Side chains at the interface of a minibinder and a PPOX class enzyme

A phenylalanine on a loop offers its flat, greasy ring to anything approaching this site. It belongs to the target, a PPOX class probable F420-dependent enzyme from Amycolatopsis.

Target sequence: MPELTAECRSMIEGRNFAYLGTIRSDGSAAVTPVWVDLIDDHVVVNGAAGRAWTKHLLADPRVTVCVTSLLNPYQCVTINGRVVAHESDDNAEHFAKLVTKYRGGRSLSKLLPDGQQRVIFKIAVDRFGYRTEDPPEETRDLVSASRK

The starting binder, 93 residues long: SFLDDLSDEDKKFLKKFIEILKKNKDGKNKKDLEKKLKDFIKKVKKNNDLSSDMKTMFTAHALLVLEYINDPQLVPAIRFVYLTMQQLLKPKI

Predicted structure:
Amino acid sequence: MPELTAECRSMIEGRNFAYLGTIRSDGSAAVTPVWVDLIDDHVVVNGAAGRAWTKHLLADPRVTVCVTSLLNPYQCVTINGRVVAHESDDNAEHFAKLVTKYRGGRSLSKLLPDGQQRVIFKIAVDRFGYRTEDPPEETRDLVSASRK
Amino acid sequence: SFLDDLSDEDKKFLKKFIEILKKNKDGKNKKDLEKKLKDFIKKVKKNNDLSSDMKTMFTAHALLVLEYINDPQLVPAIRFVYLTMQQLLKPKI
Repeated sequence: MPELTAECRSMIEGRNFAYLGTIRSDGSAAVTPVWVDLIDDHVVVNGAAGRAWTKHLLADPRVTVCVTSLLNPYQCVTINGRVVAHESDDNAEHFAKLVTKYRGGRSLSKLLPDGQQRVIFKIAVDRFGYRTEDPPEETRDLVSASRK
Repeated sequence: SFLDDLSDEDKKFLKKFIEILKKNKDGKNKKDLEKKLKDFIKKVKKNNDLSSDMKTMFTAHALLVLEYINDPQLVPAIRFVYLTMQQLLKPKI
């Protein structure tokens, strides 16, 4: 497995969405934005068992992960990956970690319906790339003005 | 951070942006889409309650769609931004 660069780690560890490319039963691709974690150089995602994308990954381990910056959508990490493990998140412990990451002090109960089963997917990185361009000039002006 | 708790103003602008994108998801009324996105950016810039990060996020994504207004990839660009705003407003994972 290639070793992720510092820039790619920072993108995945930050509060950015991952866009999962998954394979449907008919072989077509689906794209779903999800929350993402990085553990031991594996991309880790967590989903409700009934979601289409969680079912896709249970049936076919091939996955593409694109992480984009919310502040600059021209900055992205692209990962060709493969699910190497999945397990039940029985106490929603990992989902709670993601809720803290993306929503801070919000109550877990608002985002986790009673009885919802969660699945953790561990994705090995087979290949990765990093691209960035400057954000549009208009957004730079907004950043400068608000810093006063 | 700007993602921790969405303010009422954050939600108001998210819902407005989502509605613009939803009504134009097929990319067929490009003039309406272009006008509404330019008006949206203007309202974002004038707003006194949105954080700098929220203003940057809204403006960058609206400008992304505008960059594709005459490009064959307009519909995928709309869908990308629509899915992003939906996930911010109401996470469903």

Every structure and outcome here is a computed prediction, with nothing measured at the bench. That phenylalanine is the target's F17. Edited positions always belong to the binder, and each trial is built on and compared with the current lead, initially the starting design.

Trial 1, L to N at position 64 and Q to R at position 87, is predicted to underperform the current lead badly. In binder helix 3, L64 rests against the target's P73 and Y74, while Q87 in helix 4 meets F17. The variant has no reliable placement. Polar asparagine and charged arginine may suit these rings poorly, but their effects cannot be separated.

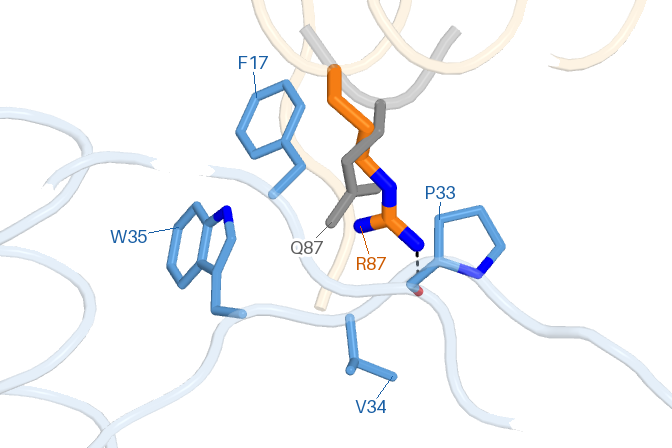
Q to R at position 87 near the target's F17, P33 and W35, with the old side chain gray, the new one orange and target residues blue. Only one of the repeated predictions is pictured each time, with dashes for its possible hydrogen bonds; a bond that most other predictions lack is treated as absent in the text.

In trial 2, Q to I at position 87 with P to V at position 91 sharply lowers predicted binding. Again the binder finds no dependable pose. P91, in its tail loop, lies against the target's W35 and R103. Valine is still nonpolar but lacks proline's backbone restraint, and branched isoleucine may fit awkwardly beside F17.

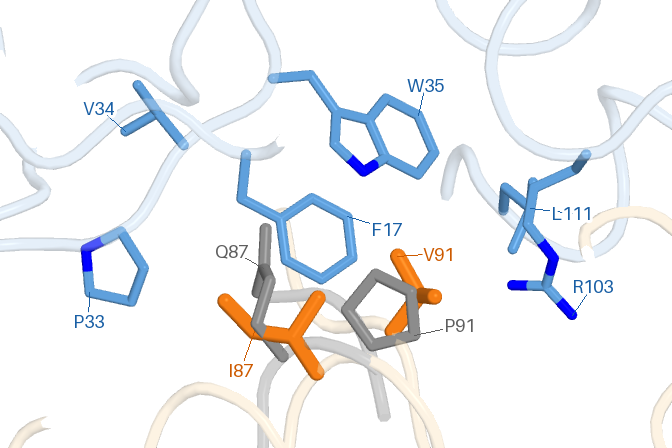
Q to I at position 87 and P to V at position 91, with the target's F17, W35 and R103.

As for trial 3, F to M at position 80 and I to L at position 93, the modelled binder ends up binding worse. Leucine at the tail's tip keeps isoleucine's contacts with the target's V34, W35, F95 and R118. In helix 4, methionine retains target Y19 but trades T68 for V31, and the binder's K45 and T59 lose L142. The missing aromatic ring is a plausible cause.

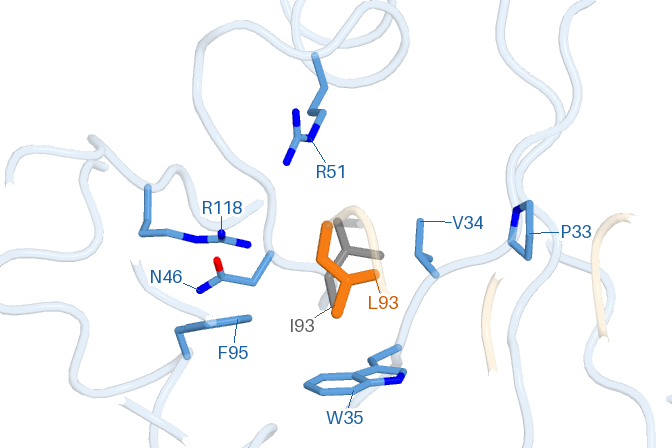
I to L at position 93 among the target's V34, W35, F95 and R118.

Computed for trial 4, L to R at position 64 and Q to T at position 87: much weaker binding. Arginine hydrogen bonds to the backbone of the target's P73 but gives up Y74. Threonine keeps F17 and adds P33, while the binder's F80 loses T68. The new hydrogen bond may be poor compensation for leucine's nonpolar fit.

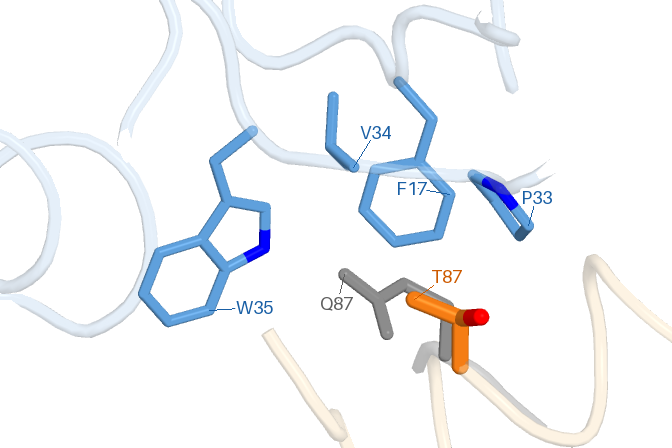
Q to T at position 87 beside the target's F17 and P33.

Trial 5 makes L to I at position 3 and L to P at position 64, and predicted affinity goes far down. L3, in the binder's opening loop, normally touches the target's R15 and L70, but no credible complex emerges. Proline is the likelier culprit, since it disrupts helical backbone hydrogen bonding.

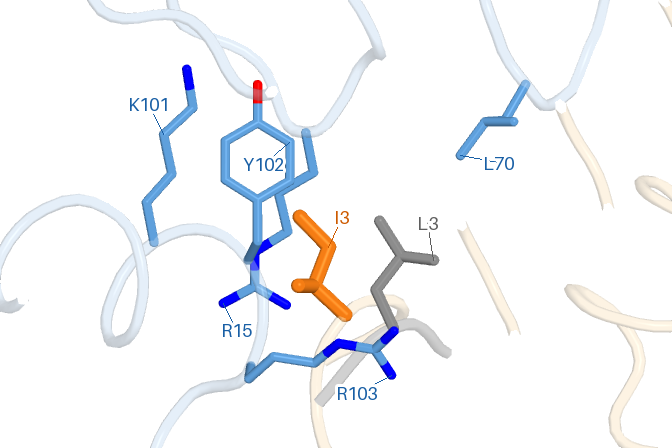
L to I at position 3, overlaid on the earlier pose near the target's R15 and L70.

Trial 6 combines L to Y at position 3 with L to F at positions 63, 83 and 88, and is expected to fall far behind the current lead. The binder docks differently. Positions 3, 63 and 88 lose steady contact, abandoning target partners such as L70, P136 and F17. Position 83 in helix 4 moves from P33 to P73, Y74 and P136. Together, the rings may be too bulky for the original fit.

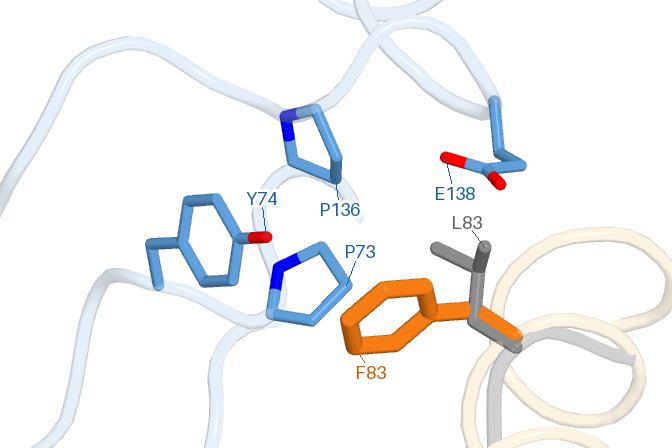
L to F at position 83 by the target's P73, Y74 and P136, with the old binder overlaid on the new pose.

In trial 7, M to F at position 57 with L to V at position 64 greatly reduces modelled binding. Both sit in helix 3, where M57 leans on the target's L70, and the variant cannot be placed with confidence. Phenylalanine is stiffer than methionine, and valine is shorter and less helix-friendly than leucine, so staying hydrophobic apparently isn't enough.

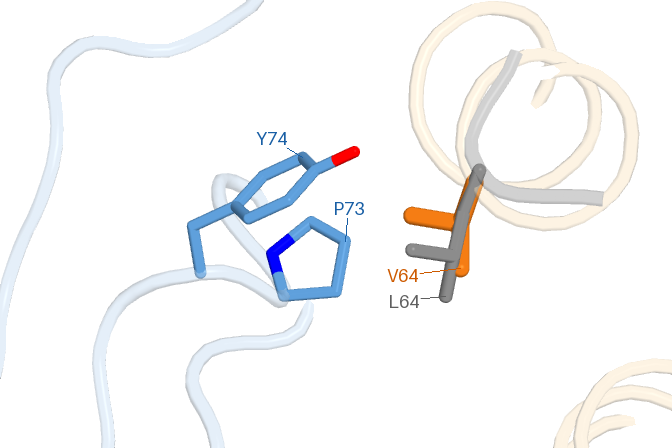
L to V at position 64, overlaid on the earlier pose beside the target's P73 and Y74.

With trial 8, M to Q at position 57, E to R at position 67, Q to E at position 87 and K to Y at position 92, the binder is predicted to bind far worse. No trustworthy pose remains. The edits put polarity against the target's L70, charge against F17 and a ring by R51, and reverse the charge of the helix 3 residue that hydrogen bonds to Y74. Any could contribute.

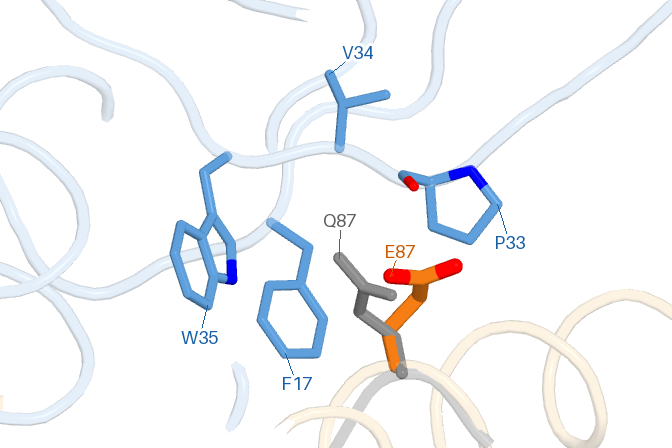
Q to E at position 87, overlaid on the earlier pose near the target's F17 and P33.

For trial 9, A to W at position 60 and F to M at position 80, the calculation gives much weaker binding. In helix 3, alanine touches the target's P73, whereas tryptophan also reaches N72, Y74, P135 and V143. Methionine keeps only Y19. The extra contacts don't explain the loss, though a bulky ring could be wedging the helix away.

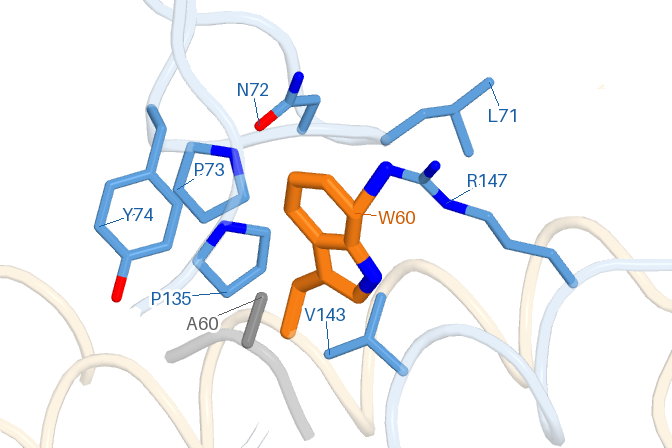
A to W at position 60 among the target's N72, P73, Y74, P135 and V143.

Trial 10 makes T to I at position 56 and K to N at position 92, and predicted affinity goes up. Isoleucine in helix 3 keeps the target's L71 and adds L142 and V143, a good chemical match. In the tail, asparagine only grazes the target but removes a positive charge beside R51. The binder's I93 shifts from V34 and R118 toward L111. Either edit could help, and both enter the current lead.

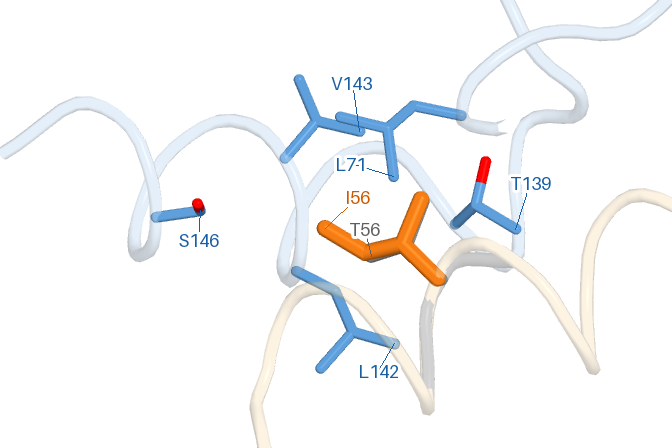
T to I at position 56 with the target's L71, L142 and V143.

Trial 11, K to W at position 55 and I to D at position 93, trails the current lead by a wide margin in the prediction. K55 in helix 3 only brushes the target's L142, while I93 nestles against W35, F95 and L111. The variant has no convincing pose. Burying aspartate's charge there could be costly, as could fitting in tryptophan.

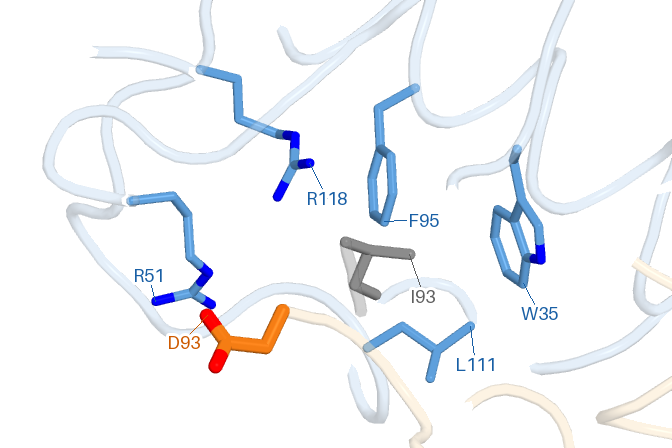
I to D at position 93, overlaid on the earlier pose by the target's W35, F95 and L111.

In trial 12, F to A at position 80 with T to M at position 84 lowers expected binding. Alanine keeps the target's Y19 but loses T68 and P73. Methionine, a turn along helix 4, touches F17, Y19 and P33 but cannot make threonine's hydrogen bond to Y19. The binder's L88 also loses its backbone bond to R103. The added packing seems not to cover these losses.

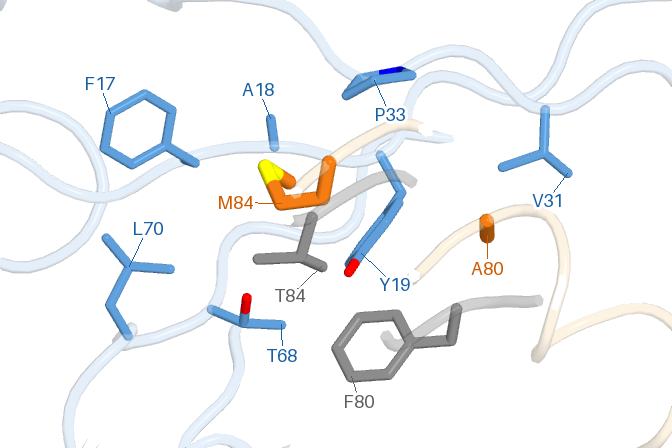
T to M at position 84 and F to A at position 80, with the target's F17, Y19, P33 and T68.

As for trial 13, D to E at position 4 and Q to E at position 87, the binder comes out with worse predicted binding. Either acid in the opening loop only skims the target around R15 and R103. Position 87 still meets F17 and P33. The contacts explain little, though a charge against those nonpolar rings may be unfavorable.

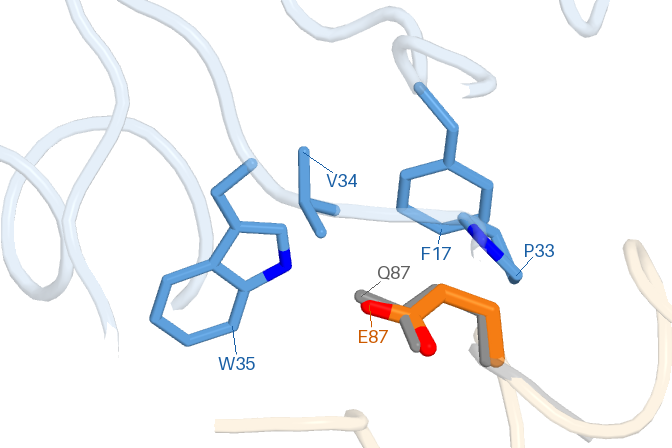
Q to E at position 87 against the target's F17 and P33.

Computed for trial 14, D to K at position 5 and I to N at position 93: essentially unaltered binding. The opening loop loses its salt bridge to the target's R106. Asparagine gives up F95 and L111 but hydrogen bonds to the backbones of W35 and N46, and its own backbone engages R118. A loss and a gain may cancel, and neither edit is kept.

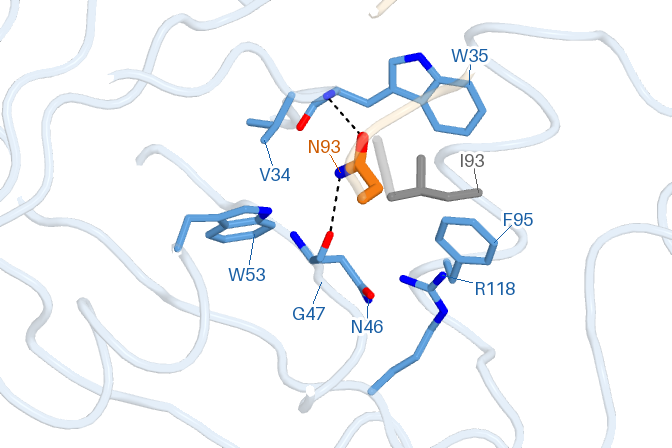
I to N at position 93 among the target's V34, W35, N46 and R118.

Trial 15 makes S to L at position 52 and I to N at position 93, and modelled affinity rises. Serine in helix 3 scarcely reaches the target's S146, whereas leucine sits against both it and L142. N93 hydrogen bonds with W35, A48, R51 and R118, and the binder's N92 now bonds to R51. Compared with trial 14, adding leucine, retaining D5 or both could make the difference. Both edits join the current lead.

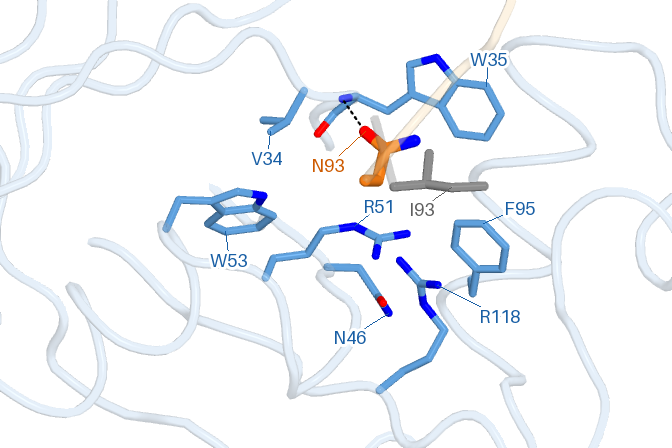
I to N at position 93 with the target's W35, R51 and R118.

Trial 16, T to I at position 59 and N to V at position 92, roughly matches the current lead in predicted binding. Isoleucine in helix 3 keeps the target's T139 but loses L142, and valine swaps the hydrogen bond to R51 for packing. Small gains nearby, including binder D53 bonding to target S146, may offset this. The current lead stands.

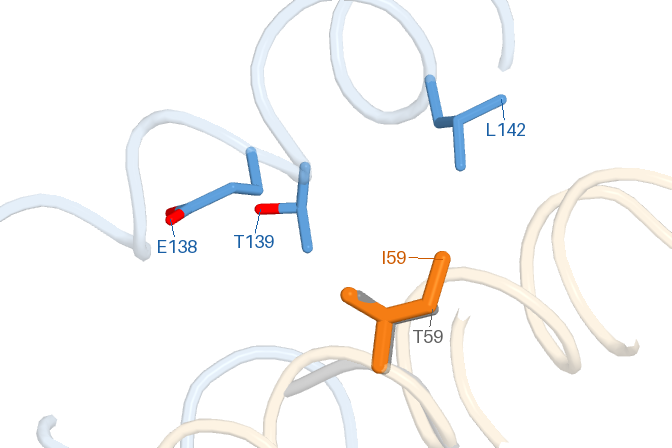
T to I at position 59 near the target's E138, T139 and L142.

In trial 17, D to E at position 4, T to V at position 59, L to A at position 63 and Q to H at position 87 together raise predicted binding. Glutamate preserves the salt bridge the current lead makes to the target's R15. Valine adds E138 to T139 and L142, and alanine still touches P136 and E138. Histidine keeps F17 and P33, where its ring may fit well. The binder's K45 moves its salt bridge from E138 to D141. Helix 3 may seat more snugly, but no edit is isolated, and all are kept.

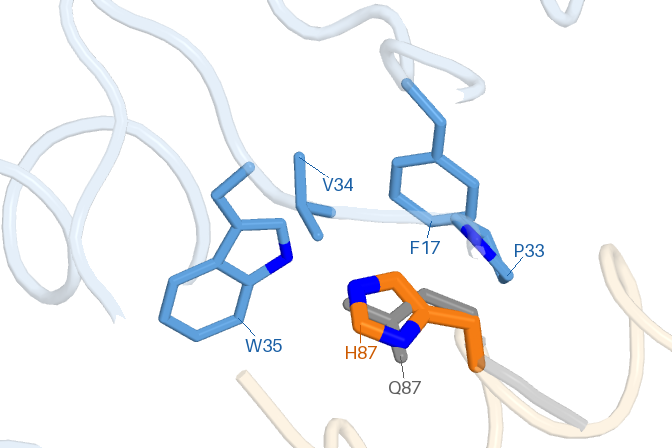
Q to H at position 87 beside the target's F17 and P33.

That design is the overall best, with a confidently modelled interface and far better predicted binding than the start. It carries the edits of trials 10, 15 and 17.

Final sequence: SFLEDLSDEDKKFLKKFIEILKKNKDGKNKKDLEKKLKDFIKKVKKNNDLSLDMKIMFVAHAALVLEYINDPQLVPAIRFVYLTMQHLLKPNN

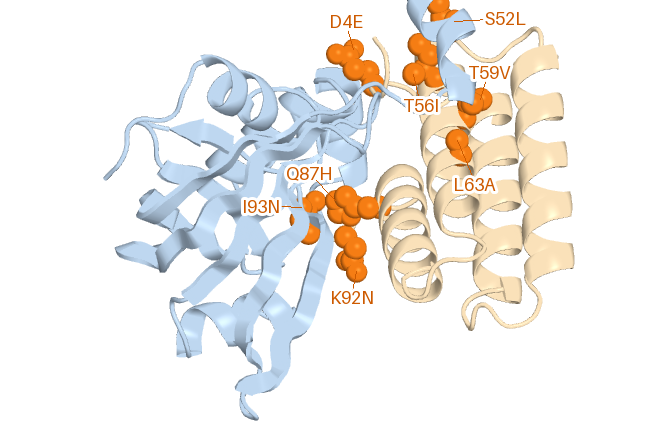
The final complex, with the target pale blue, the binder pale orange and side chains differing from the start as orange spheres.

Since edits always come in groups, the advice for single positions is inference. The predictions favor a nonpolar face on binder helix 3: L52, I56 and V59 around the target's L142, M57 on L70, small residues at 60 and 63, and L64 against P73 and Y74. In helix 4 they favor F80 and hydrogen-bonding T84 at the target's Y19, with histidine or glutamine at 87 and leucine at 88 against F17.

At the ends, they favor acids at binder positions 4 and 5 facing the target's R15 and R106, P91 against W35, and neutral residues at 92 and 93, where asparagines can hydrogen bond around R51 and W35. They argue against replacing L64 or F80, crowding the helices with large aromatics, and putting a charge at 87 or an acid at 93.